Mutating a nanobody against a DUF5615 protein

The target was a DUF5615 domain-containing protein from an unclassified Aureispira, possibly just one domain of it. The site combined a largely polar helical surface with a neighbouring strand.

Target sequence: MPHKFIAYRAVDSELIAAMRSNQHEVYYATELDADTSEEALCQKANGERYILLTGDKAFAQELYENQRIQFGLMLVDVREENVHARAKVVLDAIDENQDQLIGNFATVTKQSVRLKVIQGA

Starting nanobody: EVQLVESGGGLVQPGGSLTLSCAASGSTSSLSYMAWYRQAPGKKRELVAGIASNGRKTYMDSVKGRFTISRDNAKNSVYLQMNSLRAEDTAVYYCAARLKTRPPTLYWGQGTLVTVSS

In silico complex, binder last:
């Protein structure tokens, strides 16, 4: 099931390519506008119903705690040296949890996915 | 067609433990994902935990650390070990399985009641 993502901060280009090859819509923030602010990205994600995808753990936690993201949030925290294997872990997690991405903060690791409900989602 | 049969529900005191089991039968060769959901009276059915065929687990944060999901692919079975049970865990627990079909098909068991009461 295809989903819409905004990729911002510490996201492998190989993951973005793999997601697009699996029919997901991915807007890489640099491709949108190099000067786009974080607030504008959050507003776009919430208003246009994109899941915000990031590899930056502190950023993801701040977005969740301060309720800056309301549609969906995904943190990629996959400890794997091979970039294609990392992308496969993330793609598999998206497929496995396809019904649970909207309304949740998903933390993806090599071994598990944790889901936290986004308040007000 | 896939059929799912849950077992292991019952009455337990707060702080207690319970193990739920679910066996899948029928056309099981395309099973990709098995999960436990629960539904308390007057509430929506919610995911509790899930497990992929490769063993990757998903937990809702509310049960992480207390519940453990596991899977035996040879028996097409999934288990939920529930520890440190609380009154809010009282619900009907449903086994669910997803097949890799087009469109993906989600199958449900009949449910098993877990009551946590002092």

Residues are numbered sequentially along each chain, not by an antibody scheme. The binder's CDR2 paired backbone to backbone with target V113 and L115, while side chains from all three CDRs met target E96, N97 and D99. All structures, and all verdicts on whether binding rose, fell or held, were computed rather than measured. Each design was made from and compared with the reference, the best design so far, and its mutations were kept only if it did better.

1. Against the starting reference, Y33H with T58G likely lost heavily on binding. Binder Y33 had rested against target E96, and T58 had hydrogen-bonded to target N97 while touching V113 and L115. Glycine has no side chain to do either job, but the design could not be placed reliably, and neither mutation could be blamed alone.

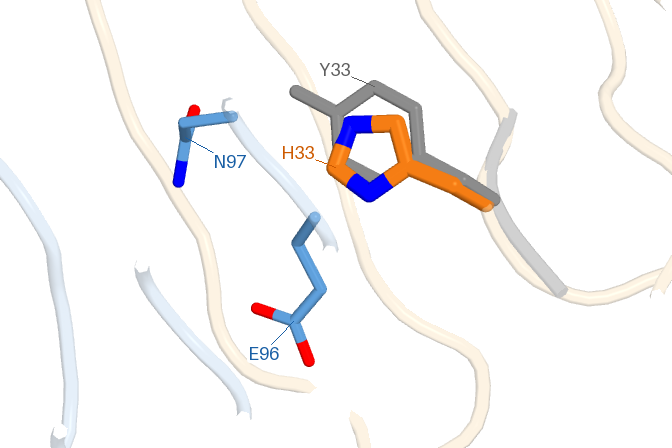
Y33H laid onto the reference pose, with the old side chain gray, the new one orange and target E96 and N97 blue. These views use one predicted model apiece and draw its polar contacts as dashes; only those that persist from model to model count as bonds in the text.

2. The binder bearing A52V was predicted to stick far worse than the reference. Binder A52 had sat against target E96, and no dependable binding arrangement emerged with valine. The space there was probably too tight for a branched side chain.

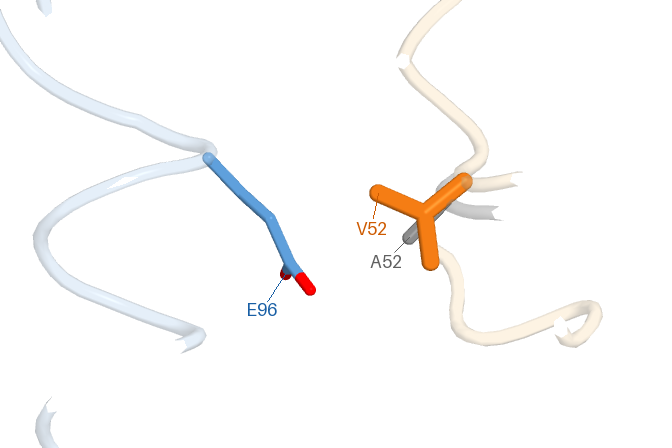
A52V beside target E96.

3. In silico, Y33T with T58L sharply lowered affinity, leaving the binder's placement uncertain. The first mutation removed the ring beside target E96. The second offered target V113 and L115 a hydrophobic partner, but added bulk and gave up the hydroxyl suited to N97. Either could have mattered.

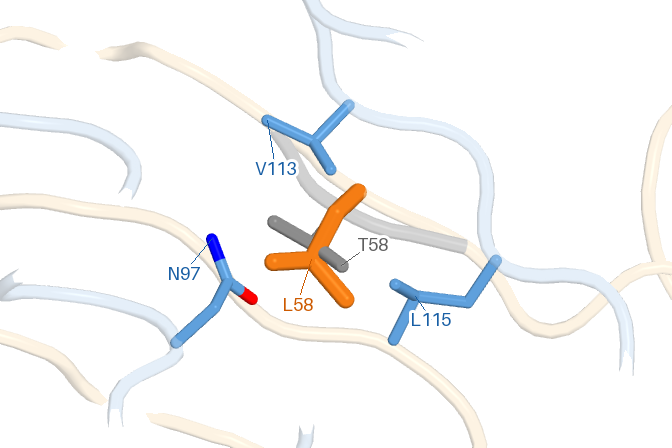
T58L overlaid on the reference pose, with target N97, V113 and L115.

4. Incorporating Y33D, R98K, K100T and P104A greatly reduced predicted affinity. Binder R98 had formed a salt bridge with target D99 and a hydrogen bond to the E96 backbone, whereas K100 and P104 had little or no contact. Aspartate at position 33 may have repelled target E96, though no trustworthy complex was available to check.

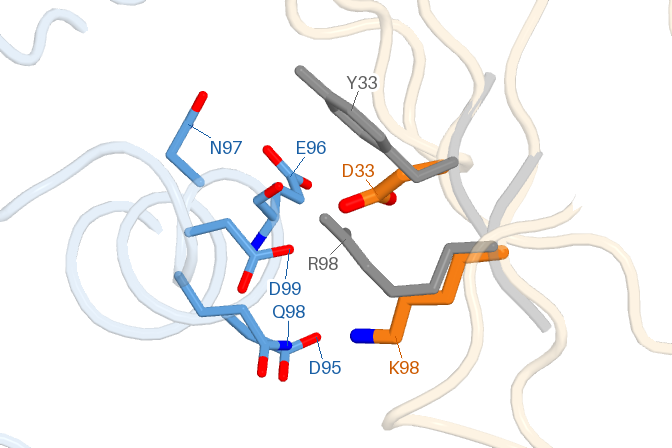
R98K and Y33D overlaid on the reference pose, near target E96 and D99.

5. Against the reference, A52S, T58P, R98T and K100R likely lost by a wide margin, and no clear binding mode remained. Threonine could not reproduce R98's charge pairing with target D99. Proline may also have distorted the binder backbone where it ran alongside target V113 and L115.

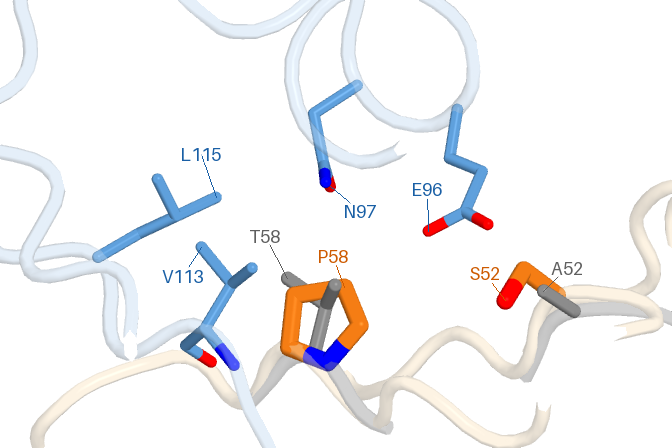
T58P and A52S overlaid on the reference pose, with target E96, N97, V113 and L115.

6. The binder bearing Y33R, R56S, T58I and R98Y was predicted to hold the target far more weakly. It lacked both the R56 that had paired with target E96 and the R98 that had paired with D99, along with T58's hydroxyl. Its new contacts were unresolved, and the individual costs could not be separated.

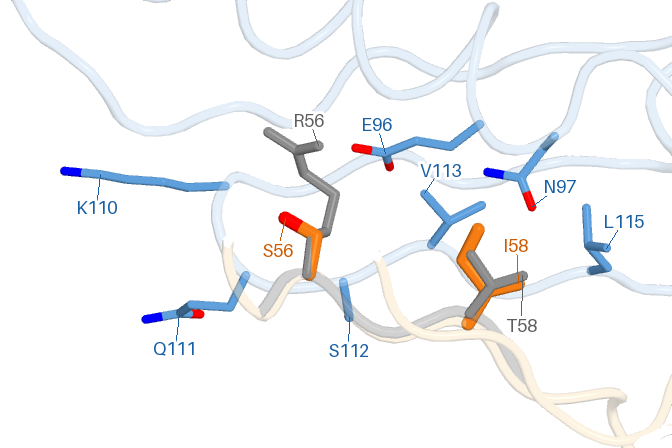
R56S and T58I overlaid on the reference pose, near target E96, N97, Q111 and V113.

7. In silico, R98N alone lowered affinity steeply and left no credible complex. Asparagine is short and neutral, so it probably could not replace arginine's salt bridge to target D99 or its reach to the E96 backbone.

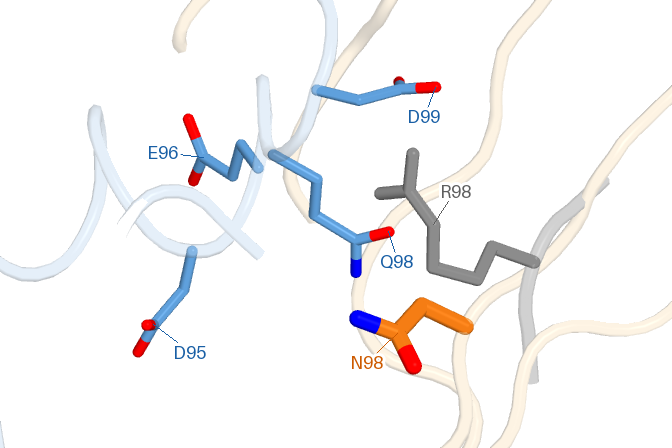
R98N with target D95, E96, Q98 and D99.

8. Incorporating T58V with R98N greatly reduced predicted affinity, again without a reliable structure. Valine mimics threonine's shape but lacks the hydroxyl for bonding to target N97. Since R98N was already so damaging alone, this design said little about that hydrogen bond.

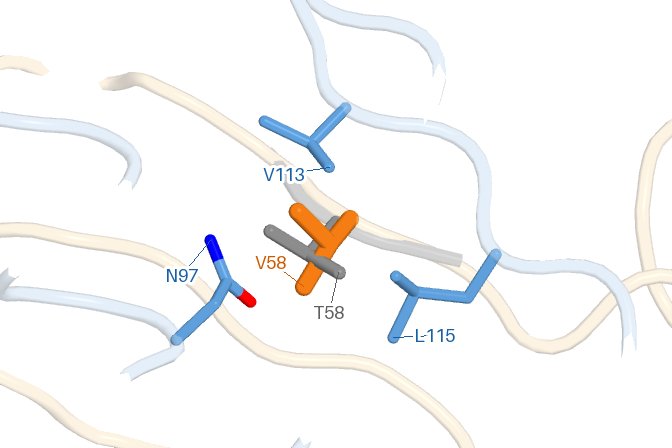
T58V overlaid on the reference pose, beside target N97, V113 and L115.

9. Against the reference, K57T with T58L likely lost badly on binding, and its position on the target was unclear. Binder K57 had bonded to target V113 through its backbone, which threonine could also do. Suspicion therefore fell more on leucine, which may have crowded target N97, V113 and L115.

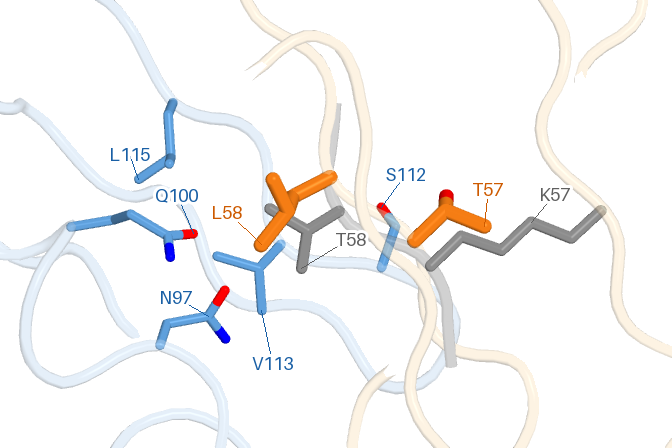
T58L and K57T with target N97, S112, V113 and L115.

10. The binder bearing K57T and Y59T was predicted to stick better and became the reference. Backbone hydrogen bonds persisted from binder position 57 to target V113, and from 59 to V113 and L115, so these contacts did not explain the gain. Threonine favors extended strands and may have steadied the pairing. The result also strengthened the case against T58L in design 9.

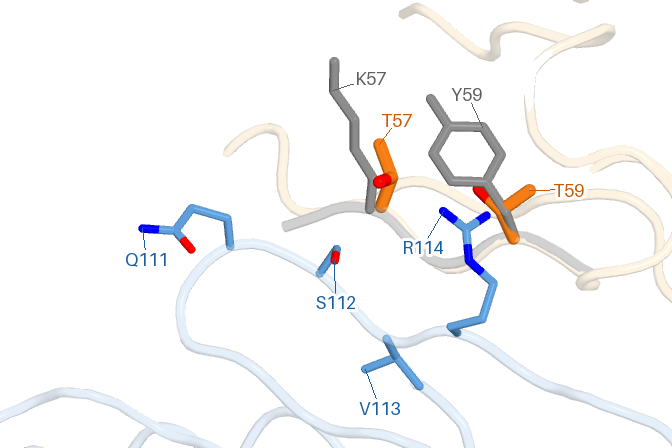
Y59T and K57T alongside target Q111, S112, V113 and R114.

11. In silico, R56Y, T57I, T58Y and T59R lowered affinity drastically. In the new reference, binder R56 had formed salt bridges with target D92 and E96, which neutral tyrosine could not. A ring at position 58 may also have been too large, but the modelled complex was too uncertain to tell.

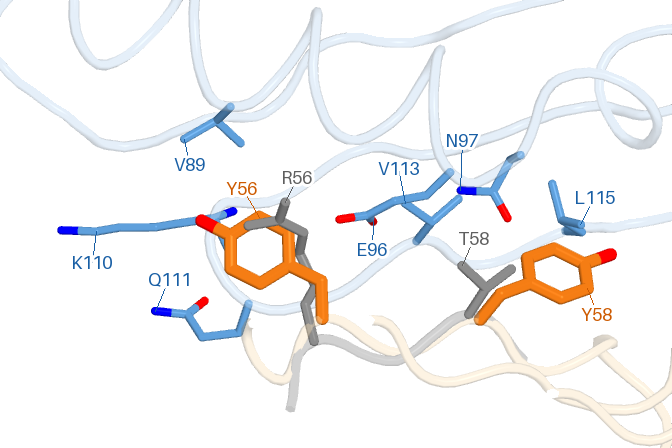
R56Y and T58Y overlaid on the reference pose, near target E96, N97, Q111 and V113.

12. Incorporating T58W with P104H cut predicted affinity severely, and no convincing fit was found. Binder P104 had only grazed target Q98, while T58 had nestled among N97, V113 and L115. Bulky tryptophan was thus the likelier cause, although it was not tested alone.

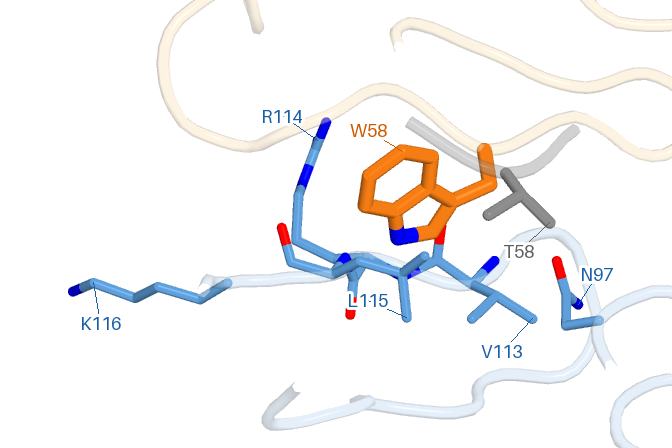
T58W overlaid on the reference pose, with target N97, V113 and L115.

13. Against the reference, R56K likely lost heavily on binding. Lysine still lay against target Q111 and S112, but the salt bridges to D92 and E96 disappeared, as did binder A52's contact with E96. Positive charge alone seemed insufficient: arginine's longer reach and broad, hydrogen-bonding guanidinium group probably suited this acidic helix better.

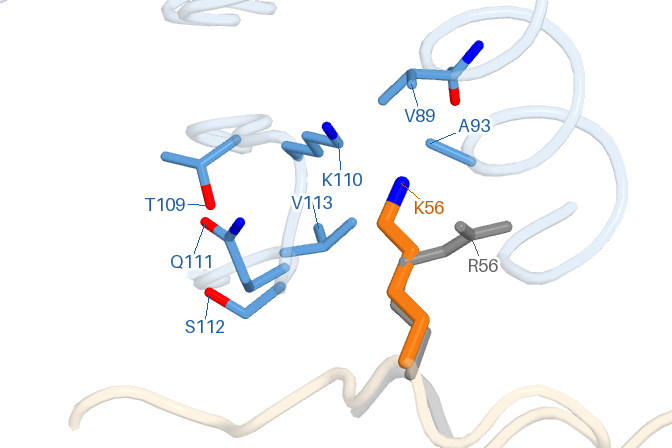
R56K near target V89, A93, Q111 and S112.

14. The binder bearing N54S was predicted to stick better than the reference and replaced it. Binder N54 had made no lasting contact, whereas serine brushed target E96. Meanwhile, binder R56 lost its salt bridge to target D92, suggesting that this pairing was dispensable. The smaller residue may have helped the loop settle, but so light a touch hardly explained the gain.

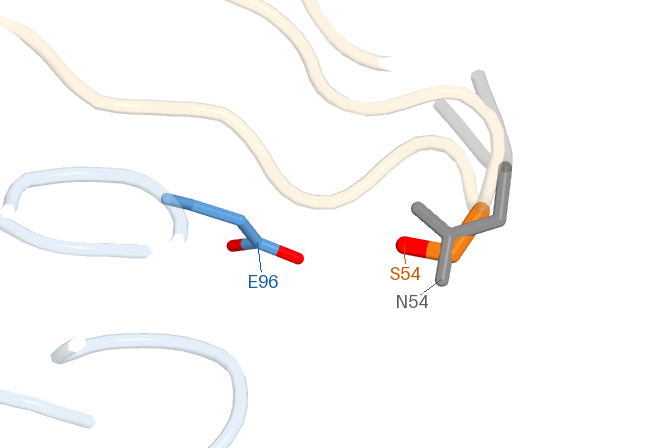
N54S beside target E96.

15. In silico, S54A left affinity about the same, so the reference kept serine. The faint contact with target E96 vanished at no evident cost. Small size, or simply the absence of asparagine, therefore seemed more important than serine's hydroxyl.

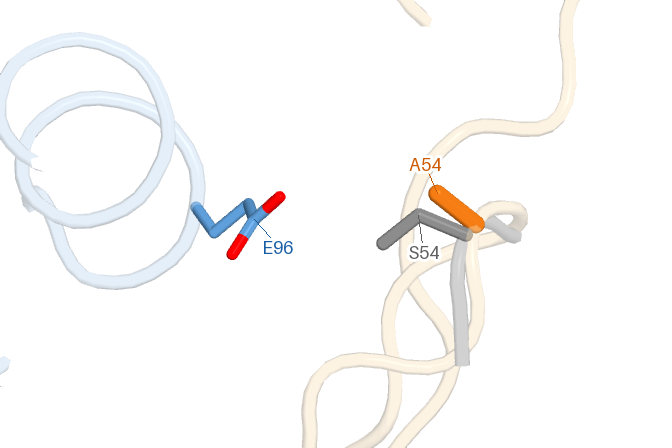
S54A beside target E96.

16. Incorporating Y33V, T59Y, P104G and T105K boosted predicted affinity, giving a new reference. Binder V33 still leaned on target E96, and the restored Y59 kept its backbone bonds to V113 and L115. Neither G104 nor K105 made steady contact. Binder R98 gave up its hydrogen bond to the target E96 backbone and settled against Q98, perhaps because glycine loosened CDR3. No single mutation could take the credit.

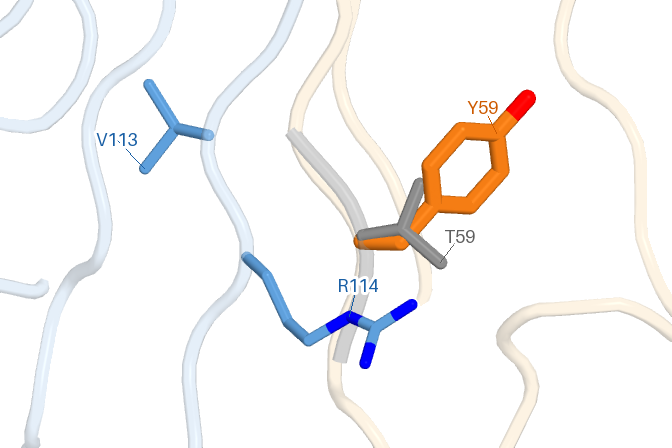
T59Y alongside target V113 and R114.

Design 16 was the best overall and was predicted to bind far better than the start. It carried Y33V, N54S, K57T, P104G and T105K.

Final sequence: EVQLVESGGGLVQPGGSLTLSCAASGSTSSLSVMAWYRQAPGKKRELVAGIASSGRTTYMDSVKGRFTISRDNAKNSVYLQMNSLRAEDTAVYYCAARLKTRPGKLYWGQGTLVTVSS

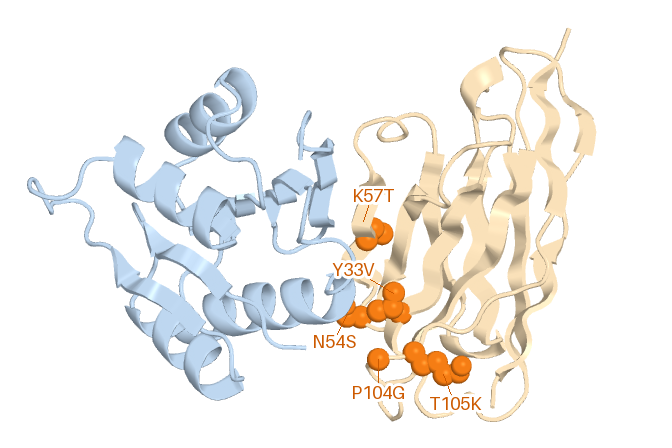
The final complex, with the target pale blue, the binder pale orange and side chains differing from the start as orange spheres.

For this target, the predictions favored a binder strand at positions 57 to 59 pairing with target Q111, V113 and L115. These bonds used the backbone, and both tyrosine and threonine served at 59. The framework extended the confidently modelled final interface, with binder Y37 and L47 meeting target Q100, M60 lying against L115, and D61 forming a salt bridge with R114.

Among binder side chains, the predictions favored arginines at 56 and 98, facing target E96 and D99, and alanine at 52. Threonine at 58 suited the boundary between polar N97 and hydrophobic V113 and L115 on the target; every design replacing it fared far worse, though all carried other mutations. Position 33 accepted tyrosine or valine against target E96, and 54 did best with serine or alanine. The changes to avoid were extra bulk at 52, replacement of either arginine (even by lysine at 56) and, probably, any of the tested departures from threonine at 58.